# Editing a nanobody against an Acinetobacter DUF4253 domain-containing protein

Target, a DUF4253 domain-containing protein from Acinetobacter: MTTALYPLCQQVFPELTQVPYPLHPHEFHQFINWANTLHSNIQYVELKEYYDNGADQCYQLQQTQVDIEQLNNRIESEVEQLFAEYADATQDEQNEIDFAEHIYAILFDYLYAVAEQHDLALLLISNENPYWMLVPDQAEQIKHLIEAFNSTFSDVELYHYV

Starting nanobody, numbered sequentially along the chain: QVQLVESGGGLVQPGGRLRLSCAASGFLFRYSLMQWYRQSPGTERELVAAINGPVDIIDYGDSVKGRFTISRDNAKTTVYLEMNSLKPEDTATYYCSARIFLSEYWGRGTQVTVSS

Structure prediction before any mutation:
């Protein structure tokens, strides 16, 4: 049974109309490879390499006037301040704070702010380390994409990050 | 543990003023999105105001824009909602919310009643 995900992704990333669907369309990594065939549409980020977050490769940001180096410098500066504030906390406070969650918050809140300024929406794919993408900020299109994604894959979930 | 404790609600006449406070603990406050939501019986929660510390974005719901002001004091780890020109339709339970990446935390709420 075919999924609605691939046609919906072709609406969001029109170049994908040139790309045949993968052999196993319900396999998540085949979907990622397919979506990234012509442009880097979906980025992957690891927590400990948050500075290598894919913003410099994101096709949708490349179509904007955003200074990606400056964006990443601001993210790194805020994470440095986070480290300093964490280091000044008491040992009890350090043991109770989810430091990794705050790094992701800084990263994705900055990406969200840039996306919003350019009529783009930020979507995240939940995983051990997240994937992210920017799509046109069109509410019905986003809703349908999320529904199709979440009905296609059971081990990962697509969210609208706001 | 994340804790959010609202205060400052009460009964006020139309046209009146109130200031709500939300004391926060258990996370790095400056790096979170702090929000106020409200809910009247039989309705869905609606966003009233949001303030994002790391990116300096403030947002308001359409029905309160120009009348309400969100602010925060990082030293006191407290977010405020200053409500002016209150109307009967502002009557609701007001909730403080913190979002840290994908985790969302809620206070118990404080009641605001605007009535003659």
């Amino acid at each position: 049974m075919t999924t609605a995900l691939y046609p919906l992704c072709q609406q969001v990333f029109p170049e994908l109309t040139q790309v045949p669907y993968p052999l196993h369309p319900h396999e998540f990594h085949q979907f990622i490879n397919w979506a990234n065939t012509l442009h880097s549409n979906i980025q992957y980020v690891e927590l400990k390499e948050y500075y290598d977050n894919g913003a410099d490769q994101c096709y949708q940001l490349q179509q904007t006037q955003v200074d990606i180096e400056q964006l990443n410098n601001r993210i790194e500066s805020e994470v440095e301040q986070l480290f300093a504030e964490y280091a000044d906390a008491t040992q009890d406070e350090q043991n109770e704070i989810d430091f990794a969650e705050h790094i992701y918050a800084i990263l994705f809140d900055y990406l969200y702010a840039v996306a919003e300024q350019h009529d783009l929406a930020l979507l995240l794919i939940s995983n051990e380390n997240p994937y992210w993408m920017l799509v046109p900020d069109q509410a019905e299109q986003i809703k349908h994409l999320i529904e199709a994604f979440n009905s296609t894959f059971s081990d990962v979930e697509l969210y609208h990050y706001v | 543990q994340v804790q959010l404790v609202e205060s400052g609600g009460g009964l006020v006449q139309p046209g009146g003023r109130l200031r709500l406070s939300c004391a926060a603990s258990g996370f790095l406050f400056r790096y979170s999105l702090m929000q106020w939501y409200r809910q009247s019986p039989g309705t869905e929660r609606e966003l009233v105001a949001a303030i994002n510390g790391p990116v300096d974005i403030i947002d308001y719901g359409d029905s309160v824009k120009g009348r309400f002001t969100i602010s925060r004091d990082n030293a006191k780890t407290t977010v405020y909602l200053e409500m002016n020109s209150l109307k009967p339709e502002d009557t609701a339970t007001y909730y403080c919310s913190a979002r840290i990446f994908l985790s969302e935390y809620w206070g118990r709420g404080t009641q605001v009643t605007v009535s003659s």

All structures and binding outcomes here are computed predictions, and none comes from an experiment.

## 1. Y31F

The nanobody's Tyr31, in CDR1, lies against target Gln81, Leu82 and Ile106 and hydrogen-bonds to the backbone of Leu82. Y31F removes its hydroxyl.

Predicted affinity rises, and this mutant becomes the reference. Phe31 keeps the same neighbors, adds target Glu85 and forms a backbone hydrogen bond with His102, while nanobody Leu28 reaches target Tyr86. A plain aromatic ring probably suits this partly hydrophobic patch better, since burying a hydroxyl can cost more than its hydrogen bond repays.

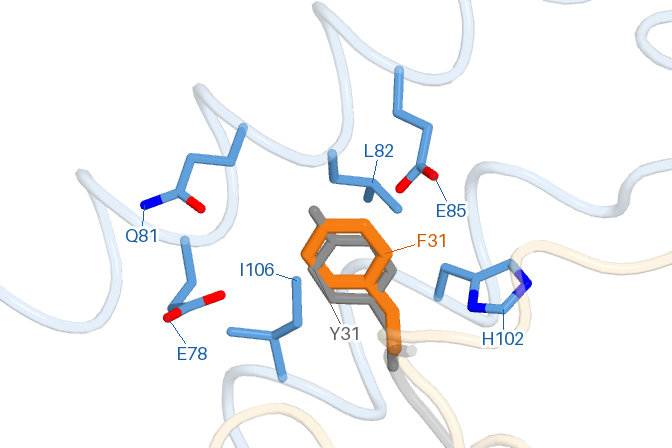
Y31F near target Gln81, Leu82, Glu85, His102 and Ile106, with the old side chain in gray, the new one in orange and target residues in blue. The close-ups each come from a single predicted structure, whose polar contacts are dashed; some don't hold up in repeat predictions, and the text doesn't count them.

## 2. F101Y

F101Y adds a hydroxyl to CDR3's Phe101, which nestles among target Glu101, Tyr104, Ala105, Phe108, Leu124 and Tyr161.

The edit is predicted to be tolerated, with no real gain, so the reference keeps Phe101. Tyrosine touches the same residues and finds no hydrogen-bond partner. The ring seems to be what matters in this pocket.

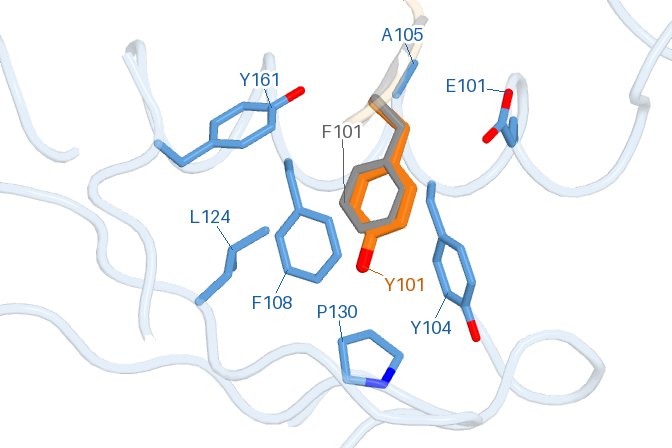
F101Y among target Glu101, Tyr104, Ala105, Phe108, Leu124 and Tyr161.

## 3. P54I

In CDR2, Pro54 touches target Glu78 and makes a backbone hydrogen bond to Tyr110. P54I replaces it with a branched hydrophobic residue.

The result is a predicted gain, and Ile54 joins Phe31 in the reference. It rests against target Ala105, Ile106, Asp109 and Tyr110, while nanobody Val55 and Ile57 pick up target Ala113 and Tyr112, respectively. Fuller nonpolar coverage of this helix likely outweighs the backbone hydrogen bonds lost here and in CDR1.

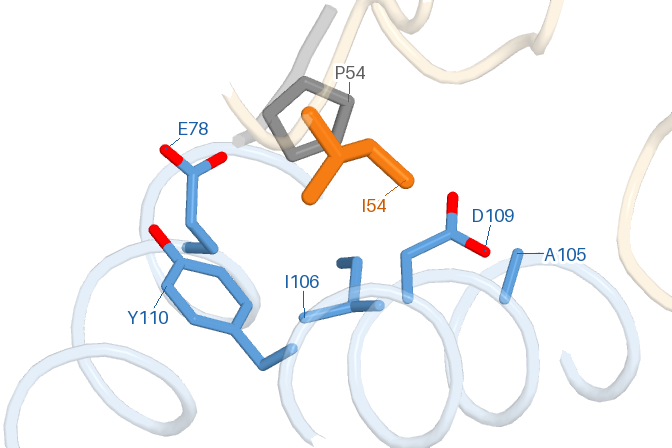
P54I with target Glu78, Ala105, Ile106, Asp109 and Tyr110.

## 4. G26Y

Gly26 in CDR1 only grazes target Glu93 and Glu96. G26Y puts a large ring where there was no side chain.

Predicted affinity holds steady, and the edit is left behind. Tyr26 touches and hydrogen-bonds to target His102, and nanobody Phe27 reaches target Ala89 and Glu93. However, nanobody Arg30 loses its hydrogen bond to target Gln81, so the loop may simply be trading some contacts for others.

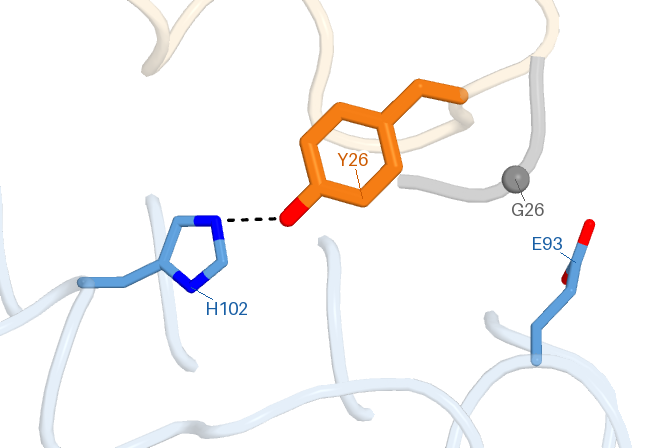
G26Y beside target Glu93 and His102.

## 5. R99F

CDR3's Arg99 hydrogen-bonds to the backbone of target Val162, and in the starting design it also pairs with Asp109. R99F swaps its positive charge for an aromatic ring.

This is computed to be unfavorable, so Arg99 stays. Phe99 finds no stable contact, and nanobody Ile100 loses touch with target Glu101. The site appears to need a long hydrogen-bond donor, whose positive charge would also suit the acidic surroundings.

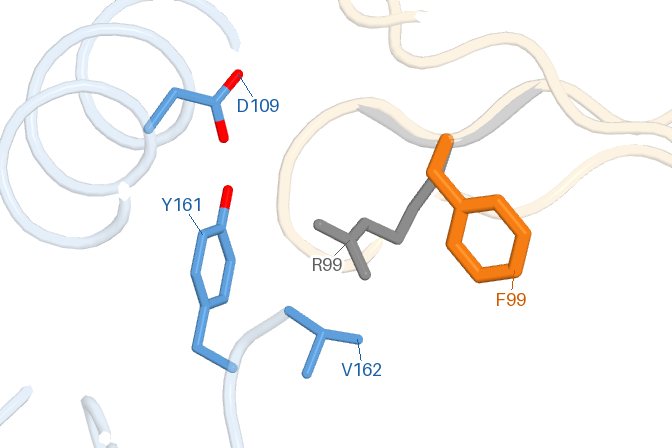
R99F near target Asp109, Tyr161 and Val162.

## 6. I100Y

I100Y enlarges Ile100, the CDR3 residue that leans on target Glu101 and His102.

A large predicted loss follows, and the reference is unchanged. Tyr100 touches the same residues, and the only contact lost is between nanobody Val55 and target Asp109, which hardly explains such a drop. One possibility is that the longer, rigid side chain fits poorly where the compact isoleucine sat.

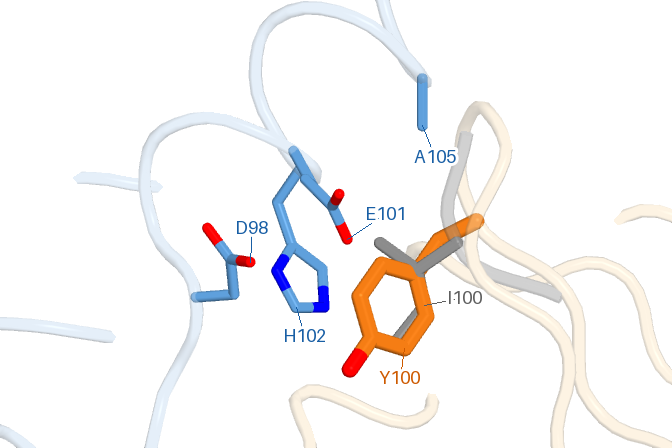
I100Y with target Asp98, Glu101, His102 and Ala105.

## 7. F31D

The reference's Phe31 covers target Gln81, Leu82, Glu85 and Ile106. F31D substitutes a short, acidic side chain.

The edit is predicted to be damaging and is dropped. Asp31 hydrogen-bonds to target His102, but it gives up the ring's contacts and brings its negative charge close to Glu78. Nanobody Arg30 also lets go of target Gln81. Lost hydrophobic burial and charge repulsion probably both contribute, consistent with phenylalanine faring better here than the more polar tyrosine.

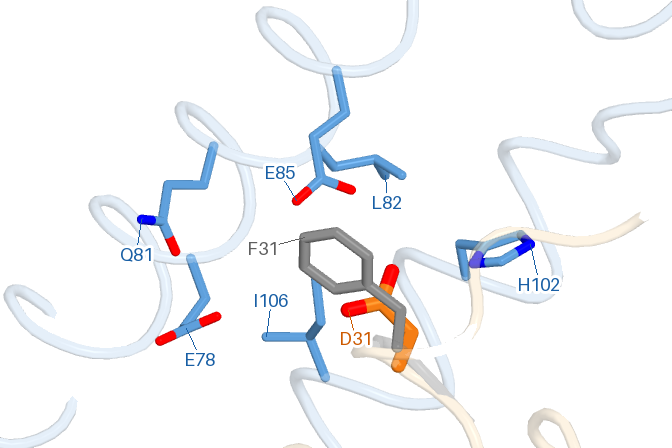
F31D among target Glu78, Gln81, Leu82, Glu85, His102 and Ile106.

## 8. S103E

Ser103 of CDR3 hydrogen-bonds to target Glu101. S103E makes it longer and negatively charged.

Predicted affinity is essentially unchanged, and the serine is retained. Glu103 lies against target Glu101, replacing the hydrogen bond with a meeting of like charges. The lack of a penalty suggests a forgiving position, perhaps because water screens the charges, though a new backbone hydrogen bond between nanobody Gln1 and target Asp92 could also compensate.

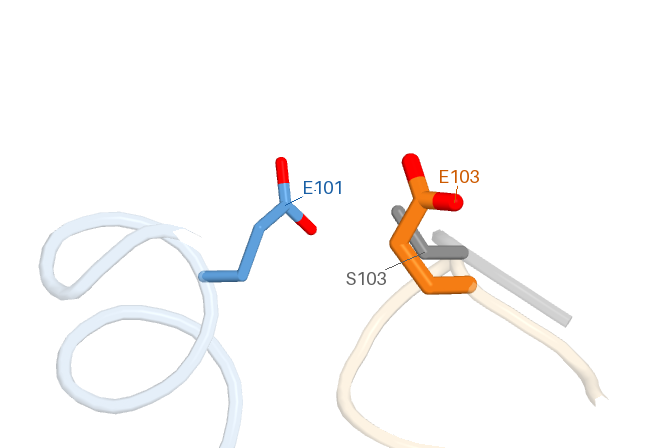
S103E next to target Glu101.

## 9. I54R

I54R places a long, positively charged residue in CDR2, where Ile54 meets target Ala105, Ile106, Asp109 and Tyr110.

Predicted affinity falls sharply, so the reference keeps its isoleucine. Arg54 forms a salt bridge with target Glu78 and a hydrogen bond with Tyr110, but it abandons Ala105, Ile106 and Asp109. Nanobody Val55 loses target Asp109 too. The new polar bonds apparently cannot replace close nonpolar packing. Proline also touched Glu78 rather than Ala105 and Ile106, and it too fares worse than isoleucine.

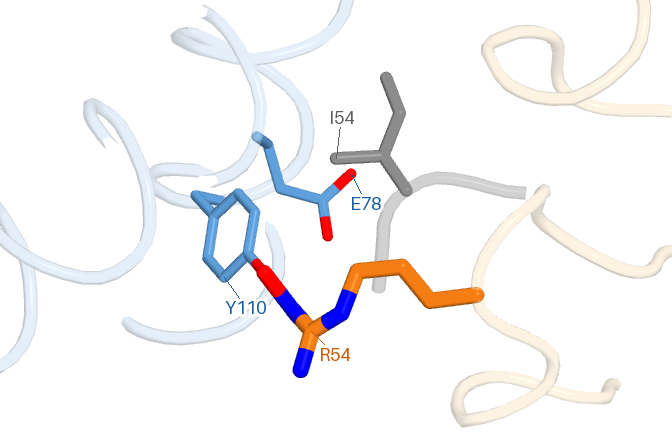
I54R with target Glu78 and Tyr110, the old binder laid onto the new pose.

## 10. N52T

Asn52, also in CDR2, hydrogen-bonds to target Asp109. N52T shortens it to a branched residue bearing a hydroxyl.

The mutant shows a predicted loss and is set aside. Thr52 touches target Tyr112 and no longer bonds to Asp109. Nearby, nanobody Ile54 slips off target Ala105 and picks up Glu78, and CDR1 loses contacts with Gln81. Asparagine's amide may have the right reach to hold Asp109 and keep the loop seated.

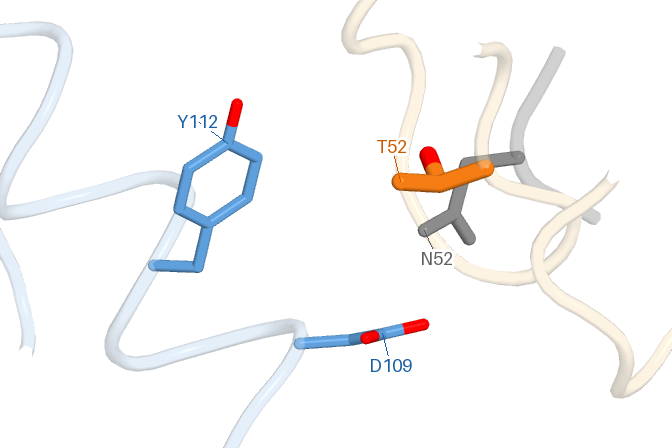
N52T near target Asp109 and Tyr112.

## 11. L102R

The nanobody's Leu102, in CDR3, rests on Tyr159 in a target strand. L102R exchanges it for a positively charged residue.

The edit is computed to be neutral and is not carried forward. Arg102 leaves Tyr159 for a salt bridge and a backbone hydrogen bond with target Glu101. These plausibly just offset the lost contact, as exposed salt bridges often contribute little.

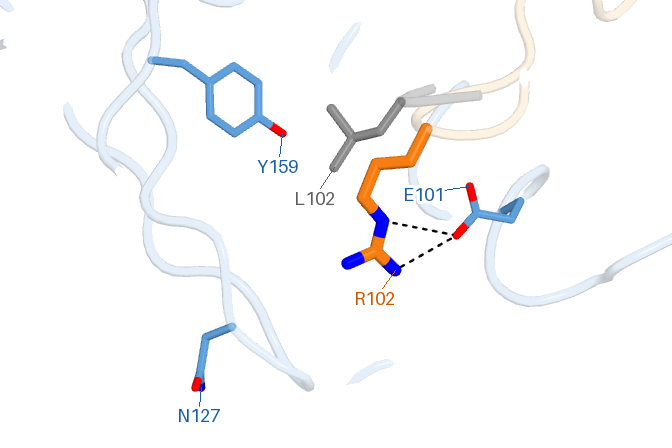
L102R with target Glu101, Asn127 and Tyr159.

## 12. L102E

L102E puts a negative charge at the same position, again replacing the leucine that touches target Tyr159.

This edit is predicted to be advantageous, and Glu102 enters the reference alongside Phe31 and Ile54. Glutamate keeps the contact with Tyr159 and adds a hydrogen bond to it. Elsewhere in CDR3, Arg99 gains a hydrogen bond to target Tyr161, and Ser103 reaches target Ile97. The likely advantage is that glutamate both touches and bonds to the tyrosine, whereas leucine only touches it and arginine moves away. Even on an acidic target, the local partner can matter more than overall charge.

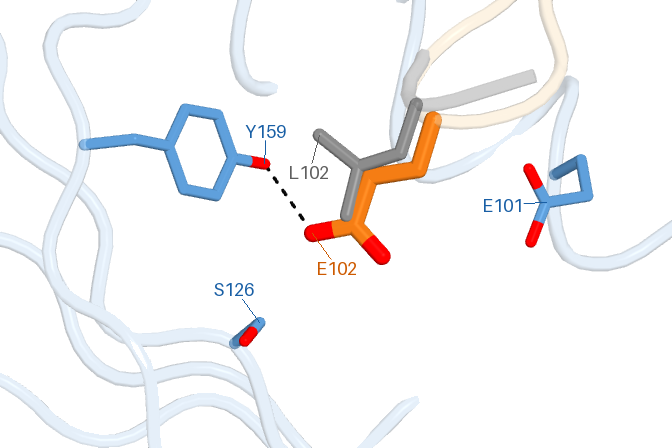
L102E with target Glu101, Ser126 and Tyr159.

## 13. I57L

Ile57 in CDR2 sits against target Tyr112 and Ala113. I57L keeps its size and moves its branch point.

Predicted affinity stays level, and so the reference keeps Ile57. Leucine makes the same contacts, suggesting that either hydrophobic shape serves. Nanobody Asp59 is no longer close to the like charge of target Glu116, but this brings no evident benefit.

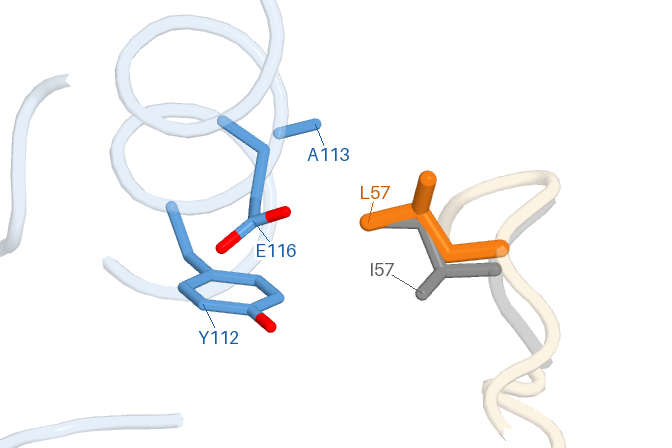
I57L beside target Tyr112, Ala113 and Glu116.

## 14. G26N

G26N gives a small polar side chain to CDR1's Gly26, which brushes target Asp92, Glu93 and Glu96.

The change is computed to be unfavorable, and glycine remains. Asn26 makes no lasting contact, while nanobody Val2 loses target Glu96 and Leu28 trades target Tyr86 for Ile97. Because the larger tyrosine is tolerated here, bulk alone is an unlikely cause. Asparagine may disturb the loop without offering a contact in return.

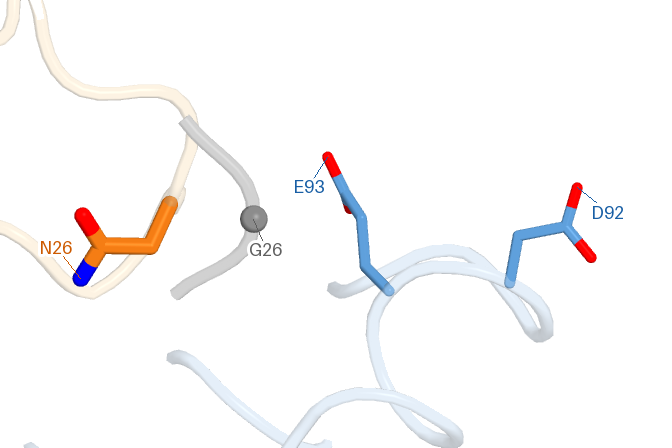
G26N near target Asp92 and Glu93.

## 15. S103N

In the reference, CDR3's Ser103 touches target Ile97 and hydrogen-bonds to Glu101. S103N replaces its hydroxyl with an amide.

The edit is predicted to be tolerated without improving anything, so it is not adopted. Asn103 preserves both interactions. Together with S103E, this suggests that the position accepts a range of polar side chains.

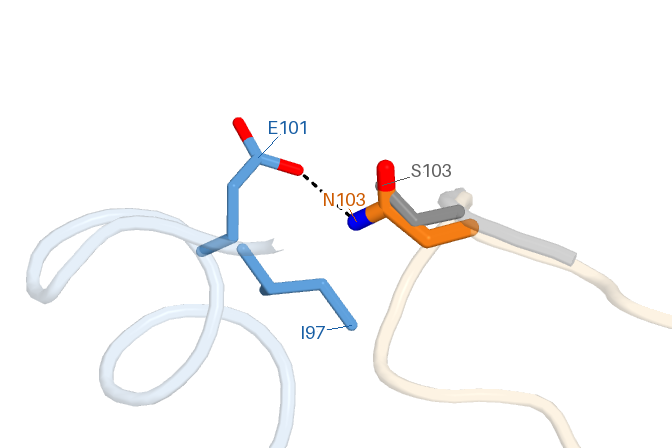
S103N with target Ile97 and Glu101.

## The best design and what the target wants

The best design is mutant 12, which carries Y31F, P54I and L102E. It shows a large predicted gain over the starting nanobody, and its interface is modelled with confidence.

Final sequence: QVQLVESGGGLVQPGGRLRLSCAASGFLFRFSLMQWYRQSPGTERELVAAINGIVDIIDYGDSVKGRFTISRDNAKTTVYLEMNSLKPEDTATYYCSARIFESEYWGRGTQVTVSS

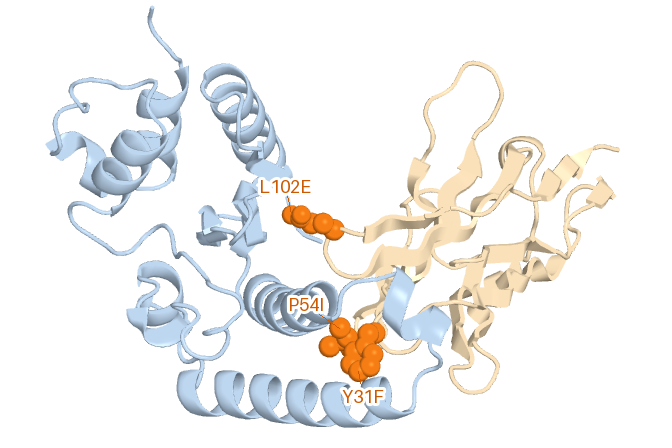
The whole final complex, with the target in pale blue, the nanobody in pale orange and side chains that differ from the start as orange spheres.

The predictions favor well-fitted hydrophobic side chains against the target's helices. Nanobody position 31 does best with phenylalanine over target Leu82 and Ile106, and position 54 with isoleucine over target Ala105, Ile106 and Tyr110. Position 100 prefers compact isoleucine to tyrosine. Either phenylalanine or tyrosine at 101 fills the pocket lined by target Tyr104, Phe108, Leu124 and Tyr161, and either isoleucine or leucine serves at 57.

Polar residues are favored where they have specific partners. Nanobody Asn52 bonds to target Asp109, Arg99 to target Asp109, Tyr161 and the Val162 backbone, and Glu102 to target Tyr159. Nanobody Arg30 pairs with target Glu78 and Glu85, although no edit tests its contribution. Position 103 is permissive, and neither replacement improves on Gly26.

The predictions argue against aspartate at 31, arginine at 54, tyrosine at 100 and asparagine at 26, and against giving up the hydrogen-bond donors at 52 and 99. Although the target is rich in acidic residues, neither added arginine improves predicted binding, and a salt bridge appears to be a poor trade for a well-packed hydrophobic contact.